The target is the host attachment protein from Flavobacterium.

Target sequence: MKNWKKQTGVWIDSSEAVIITLFDGGENVTEIKSGIYYDDEIDKGASSRYGQEAHHYKYGKQNNNQLDHFLDNVISQVKESDELFIFGPAETKTKLHQKIYDEHLIDYRKLKSVQATNKMTPSEILANVKEFYKN

Starting minibinder sequence: QEEEKKNKRRRYRIGYRLYDKDTGQYVWYFMVFSSVYTSAKSAKEYFYFYLSDFLEKYPNYELEPIKVEEEEEEQ

Here is the predicted structure of the unmutated complex.
Amino acid sequence: MKNWKKQTGVWIDSSEAVIITLFDGGENVTEIKSGIYYDDEIDKGASSRYGQEAHHYKYGKQNNNQLDHFLDNVISQVKESDELFIFGPAETKTKLHQKIYDEHLIDYRKLKSVQATNKMTPSEILANVKEFYKN
Amino acid sequence: QEEEKKNKRRRYRIGYRLYDKDTGQYVWYFMVFSSVYTSAKSAKEYFYFYLSDFLEKYPNYELEPIKVEEEEEEQ
Repeated sequence: MKNWKKQTGVWIDSSEAVIITLFDGGENVTEIKSGIYYDDEIDKGASSRYGQEAHHYKYGKQNNNQLDHFLDNVISQVKESDELFIFGPAETKTKLHQKIYDEHLIDYRKLKSVQATNKMTPSEILANVKEFYKN
Repeated sequence: QEEEKKNKRRRYRIGYRLYDKDTGQYVWYFMVFSSVYTSAKSAKEYFYFYLSDFLEKYPNYELEPIKVEEEEEEQ
């Protein structure tokens, strides 16, 4: 039964995002990663055009359309959240915030905080989100 | 049957890459949904649900499955 508050934290930088939604007794985690290296098991499963995939996903050299689509992907995944917390080490978090505001994509009252942070491991990101929504 | 022994928290991982039909290229190498509370089937359904607005906005994109992984959190 859906009676509990969905509290979401988004860690985001120029090439990846980690979206964590807390709910009663559990959490959902979405990791969006791009670039040359990700889990080797995924590479082995795909086993095609290895060099091509590595070169096509270096987002540090990408056009503005891909960044915009990346931000839309993140926004789509948080529209059902009751509360939203955005953090990260790069200007990407500011661009995400600005896009939400300018395009009226999410009720601005759901956005609780936007914070500059250092780069974090996935476990540090989860802990930070849990700490933010503690209580 | 062993279903009742699986009351512990479980982590389910489902991975996709984003394929652009217009260019014939992958845009993001993978997106991974992980859930502590749902089955692998439910995790897939939640992942598509969360991306529905995005896929409606960009109908040229497709999610192509990569890997489904199930793990127990408490061991």

All structures and binding effects described here are computed predictions, not measurements.

## Design 1

V27F and S35Y alter the second strand of the starting binder, the initial template. Val27 grazes target Tyr59, and Ser35 hydrogen-bonds to target Asn28. The changes appear to impair predicted binding severely. No reliable pose emerges, perhaps because one or both rings crowd the interface, and the template stands.

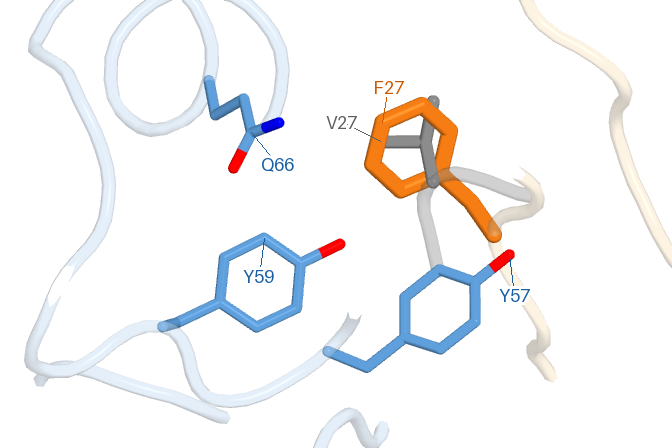
V27F laid onto the template's pose near target Tyr57, Tyr59 and Gln66, with the old side chain gray, the new one orange and target residues blue. Only one of the repeated predictions is pictured each time, with dashes for its possible hydrogen bonds; the discussion ignores those that don't recur across predictions.

## Design 2

F33Y changes a strand residue resting against target Asn28, and V36G a loop residue with no stable target contact. Predicted affinity improves, and this design becomes the template.

Tyr33 lies against target Val29 and Glu31, bonding to the former's backbone and hydrogen-bonding to the latter, while Gly36 skims target Gly25 and Gly26. The pose moves: binder Met31 replaces Val32 as backbone partner of target Glu31, and binder Phe30 settles against target Ile32 and Asn73. The added hydroxyl, a more flexible loop or both may favor this strand pairing.

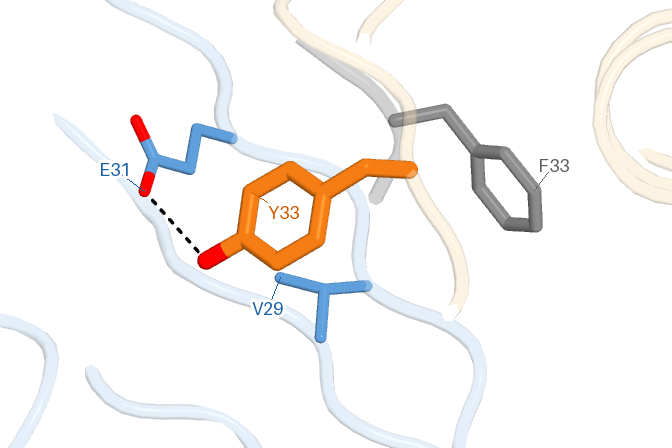
F33Y beside target Val29 and Glu31, with the old binder laid onto the new pose.

## Design 3

D20E lengthens a first-strand residue that brushes target Gln66, and E71K reverses a third-strand charge with no lasting target contact. Computed binding deteriorates sharply, with no dependable pose, and both are discarded. Their sparse contacts do not explain this.

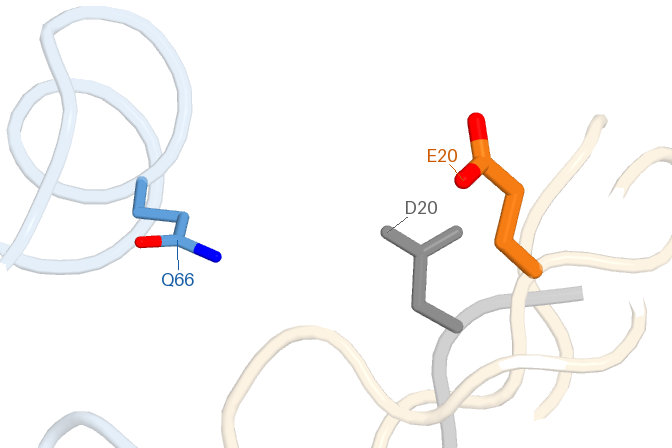
D20E near target Gln66.

## Design 4

W28N replaces a strand residue lying against target Ile32, Ser34, His69 and Phe70. It comes with Y37L and T38V in the loop and F49Y in the second helix. Tyr37 meets target Gly25, Thr38 grazes target Phe23 and Asn28, and Phe49 leans on target Glu80.

The variant is predicted to perform far worse and is dropped. Its pose is uncertain; small, polar Asn28 on the binder may suit the partly hydrophobic patch poorly, though any of the changes could contribute.

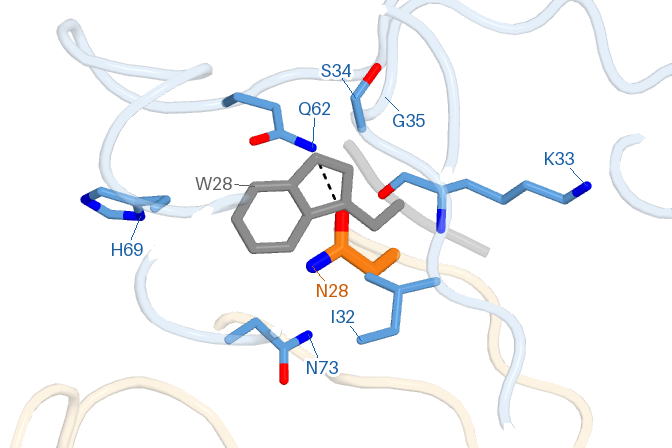
W28N among target Ile32, Ser34, His69 and Asn73.

## Design 5

L51N changes a helix residue that only skims target Asn73, Ser76 and Gln77. I66T changes a third-strand residue resting on target Ile42. In the model, the pair seems to favor complex formation, and both enter the template.

Asn51 hydrogen-bonds to target Asn73 and Gln77, while Thr66 makes no stable contact. The pose adjusts, bringing binder Tyr37 against target Phe23. An amide plausibly suits this polar helix face better than leucine, although its effect is not isolated.

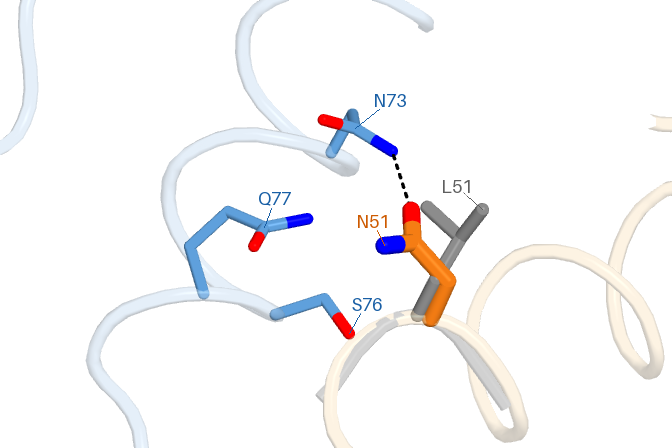
L51N beside target Asn73, Ser76 and Gln77.

## Design 6

Y61F removes the hydroxyl from a third-strand tyrosine that both contacts and hydrogen-bonds to target His69. D20G changes a residue now without a regular target partner. Together they appear to weaken predicted binding greatly, and neither is kept.

Phe61 still meets target His69 but loses the hydrogen bond. As the pose moves, binder Tyr37 leaves target Phe23 and binder Tyr50 releases target Lys6. The missing hydroxyl is a likely cause, though glycine may also destabilize the first strand.

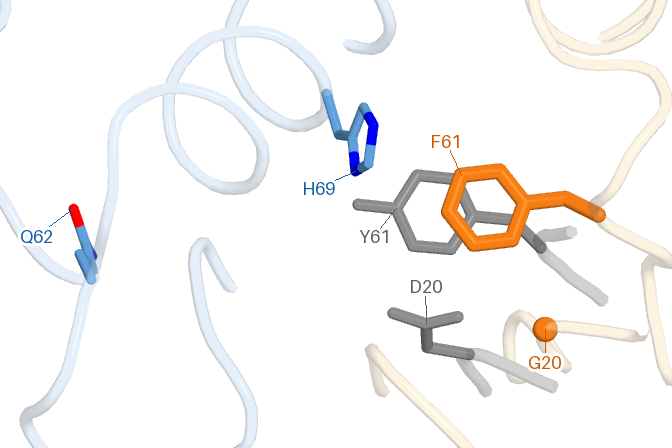
Y61F and D20G, with target Gln62 and His69.

## Design 7

F54Y and Y58I alter helix residue Phe54, which covers target His69, Asp72 and Asn73, and loop residue Tyr58, which contacts target His69 and hydrogen-bonds to target Asp72. Predicted affinity declines steeply, so the template stands. No credible pose results; isoleucine offers neither the ring nor the hydroxyl of Tyr58, which may be responsible.

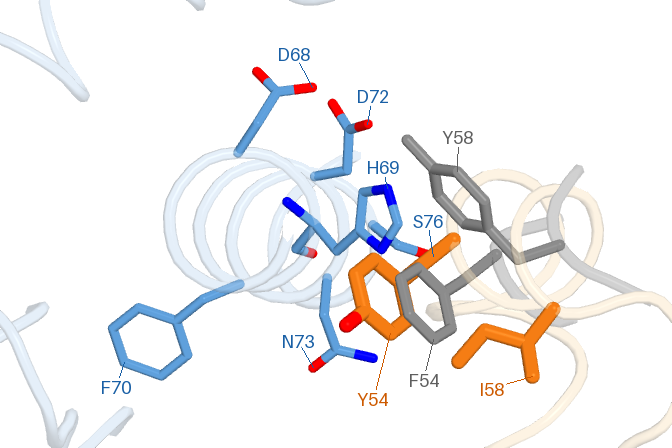
F54Y and Y58I laid onto the template's pose near target His69, Asp72 and Asn73.

## Design 8

F30L changes the strand residue spanning target Ile32 and Asn73, and K67H a third-strand lysine salt-bridged to target Asp43. Modelled binding falls far below the template's, and both are rejected. Leu30 retains target Ile32 but loses Asn73, and His67 has no stable partner. Either lost packing or lost charge pairing could account for this.

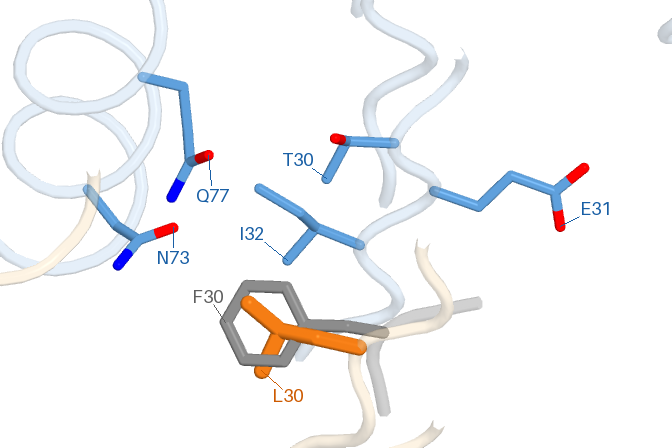
F30L near target Ile32 and Asn73.

## Design 9

F30N revisits the contact with target Ile32 and Asn73, while S35M replaces a serine bonded to the backbone of target Glu27. The variant performs much worse in the prediction and is set aside. It has no reliable pose, and asparagine probably cannot replace the ring's hydrophobic surface.

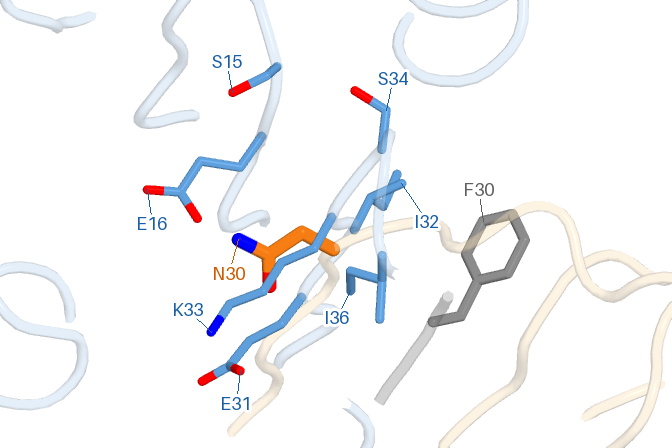
F30N laid onto the template's pose near target Glu31, Ile32 and Lys33.

## Design 10

R17N, Y26M and T66K change strand residues without persistent target contacts, and F54E replaces the ring over target His69, Asp72 and Asn73. The set is predicted to disfavor complex formation strongly and is not retained. The pose is unresolved. Glu54 would remove aromatic packing and put a negative charge near target Asp72, a plausible liability.

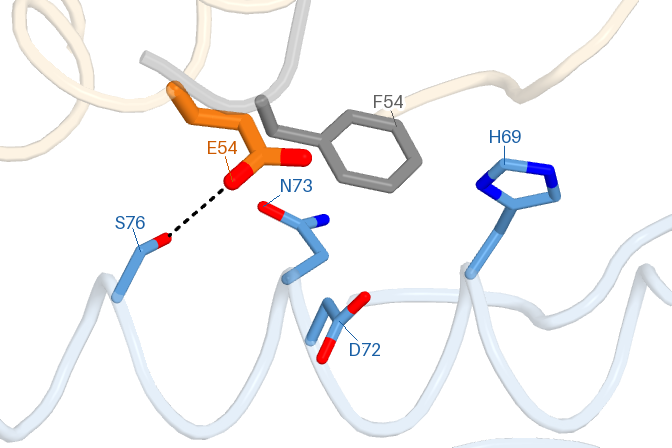
F54E near target His69, Asp72, Asn73 and Ser76.

## Design 11

W28L and S35R alter the second strand, and K41E and Y50R the second helix. Trp28 contacts target Ile32, Ser34, His69, Phe70 and Asn73; Ser35 bonds to the target Glu27 backbone; Lys41 has no stable partner. Tyr50 hydrogen-bonds to target Lys6 and Ser76 and rests on Gln77 and Glu80. The changes appear to improve predicted binding, and all join the template.

In the adjusted pose, Arg50 hydrogen-bonds to target Asn28, Thr30 and Gln77 and keeps the backbone bond with Ser76. Leu28 retains target Ser34, Phe70 and Asn73. Arg35 lies along target Glu27, despite the like charge of target Lys130 nearby. Glu41 stays unengaged, while binder Tyr46 gains a hydrogen bond to target Glu80. Arg50 may help by linking the target's strand and helix, but no change is tested alone.

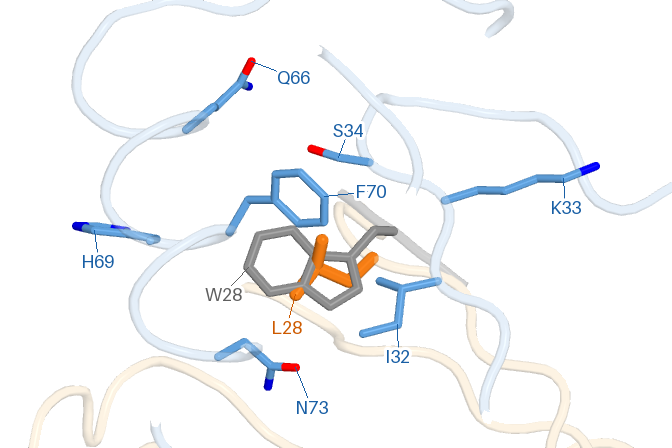
W28L among target Ile32, Ser34, Phe70 and Asn73.

## Design 12

G36D changes the loop glycine skimming target Gly25 and Gly26, and K57Y removes a helix salt bridge to target Asp72. Expected affinity drops sharply, and the template is unchanged. No trustworthy pose is found, possibly reflecting a more constrained loop or the missing positive charge.

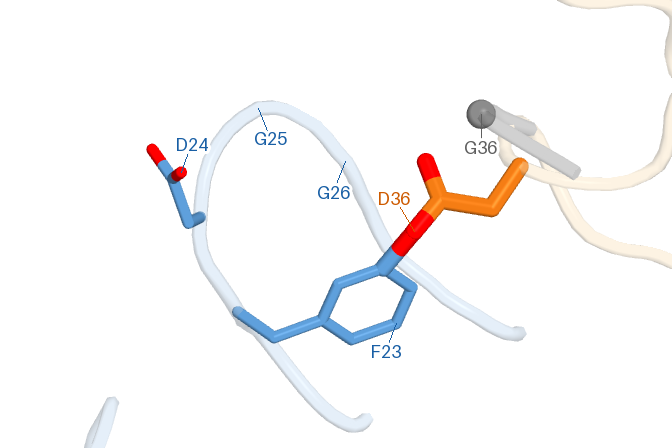
G36D near target Phe23, Asp24, Gly25 and Gly26.

## Design 13

Y26E, F30H, D53S and K57F come together. Tyr26 brushes target Gly35, Ile36 and Tyr37, and Phe30 contacts target Ile32 and Asn73. Asp53 and Lys57 form salt bridges with target Lys79 and Asp72, respectively. Computed binding deteriorates greatly, and none is kept. With no reliable pose, lost charge pairing and a more polar ring at position 30 both remain possible causes.

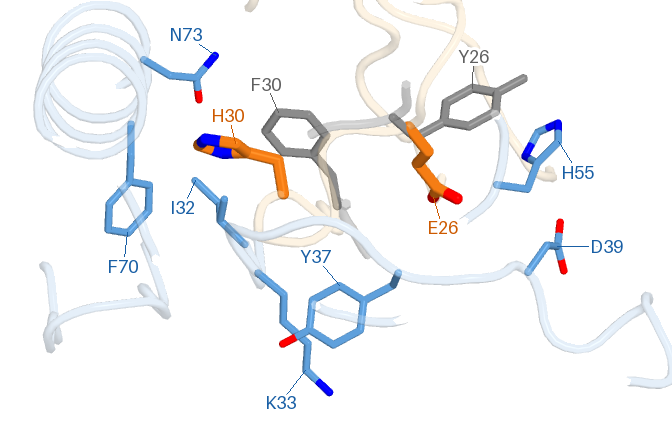
F30H and Y26E laid onto the template's pose near target Ile32, Tyr37 and Asn73.

## Design 14

Y37F alters the loop contact with target Phe23, and Y61A truncates the partner of target His69. The variant is predicted to perform far worse and is discarded. Its pose is indeterminate. As in design 6, binder position 61 loses its hydroxyl, suggesting that its hydrogen bond matters.

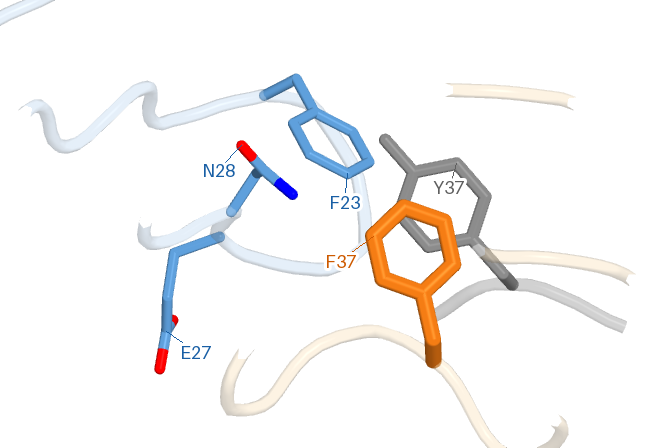
Y37F near target Phe23, Glu27 and Asn28.

## Design 15

V27P and M31V change strand residues whose backbones pair with target Gly35 and Glu31, respectively. In the helix, F47Y changes a residue grazing target Thr30 and Gln77, and N51R one hydrogen-bonded to target Asn73. The set seems to disfavor the modelled complex heavily and is dropped. No dependable pose emerges. Proline lacks a backbone NH and may disrupt strand pairing, though the other changes could also matter.

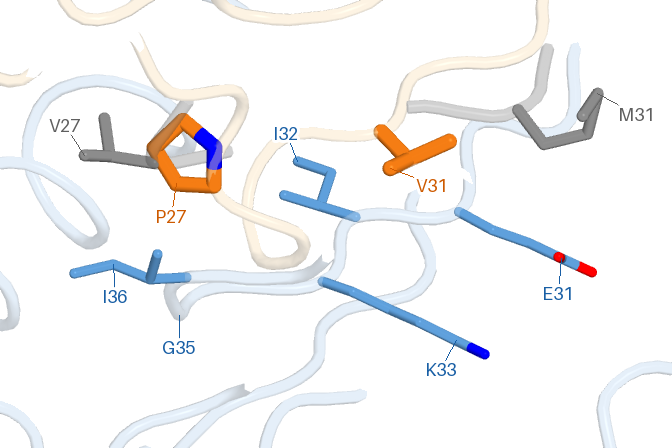
M31V and V27P laid onto the template's pose near target Glu31, Lys33 and Gly35.

## Design 16

V27S again changes the backbone partner of target Gly35, and K57R the salt-bridge partner of target Asp72. They appear to impair predicted binding severely, leaving no reliable pose, and are rejected. The contacts do not explain this, since both interactions remain chemically possible; serine's weaker strand preference or arginine's bulk may contribute.

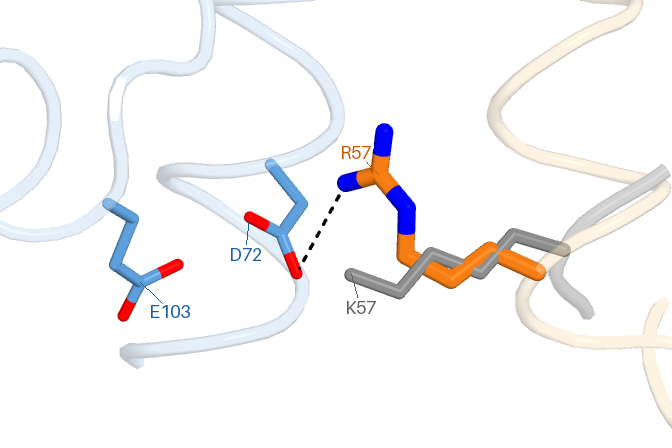
K57R near target Asp72 and Glu103.

## Design 17

Y26W, D53S, F54Y and Y61H are combined. Tyr26 skims target residues Gly35 to Tyr37, Asp53 pairs with target Lys79, Phe54 covers target His69, Asp72 and Asn73, and Tyr61 hydrogen-bonds to target His69. Predicted affinity declines greatly, and the template stands.

Tyr54 keeps its packing and adds a hydrogen bond to target His69, but His61 only grazes that residue. Ser53 contacts target Ser76 and Lys79 without a salt bridge, and Trp26 disengages. The pose moves, separating binder Val27 from target Gly35. These losses probably outweigh the new bond.

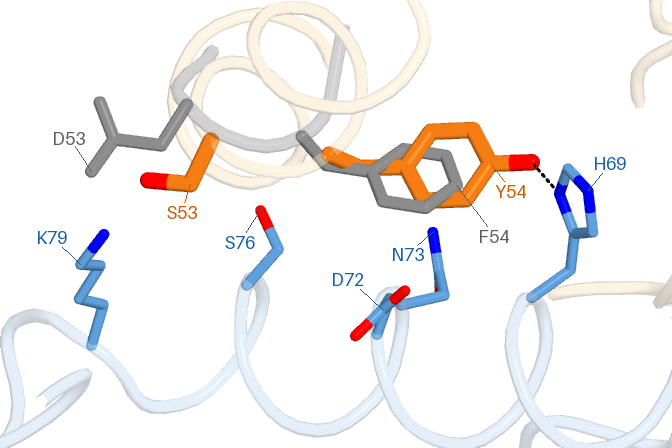
F54Y and D53S near target His69, Asp72, Asn73, Ser76 and Lys79.

## Overall result

Design 11 is the best, with a confidently modelled interface and far better predicted binding than the start. It carries W28L, F33Y, S35R, V36G, K41E, Y50R, L51N and I66T.

Final sequence: QEEEKKNKRRRYRIGYRLYDKDTGQYVLYFMVYSRGYTSAESAKEYFYFRNSDFLEKYPNYELEPTKVEEEEEEQ

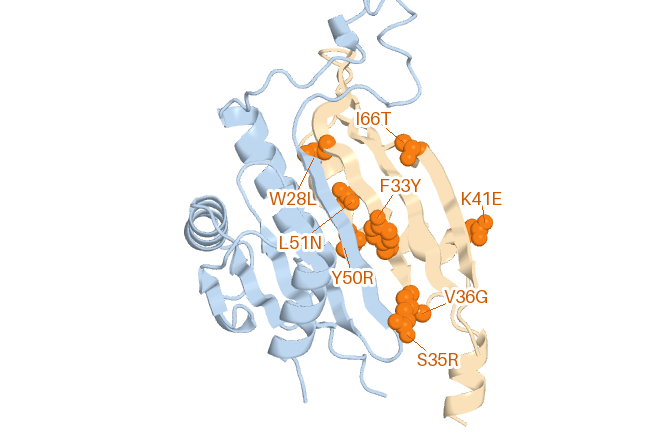
The final complex, with the target pale blue, the binder pale orange and side chains differing from the start as orange spheres.

## What the predictions favor

The predictions favor a binder strand paired through its backbone with the target from Glu27 to Gly35. Along it, they favor hydrophobic binder residues Leu28 and Phe30 against target Phe70 and Ile32, and Tyr33 against target Val29 and Glu31, with Gly36 in the following loop and Tyr37 on target Phe23.

Against the target helix, they favor binder aromatics Phe54, Tyr58 and Tyr61 around target His69 and Asp72, with both tyrosine hydroxyls retained. Polar binder residues Arg50 and Asn51 suit target Asn28, Thr30, Gln77 and Asn73, while binder Asp53 and Lys57 complement target Lys79 and Asp72.

Designs fare poorly in the predictions when they replace binder Val27, Phe30, Tyr61 or Lys57, even conservatively, or put asparagine at position 28 or an acid at 54. Because every design combines changes, these preferences remain inferences about individual positions.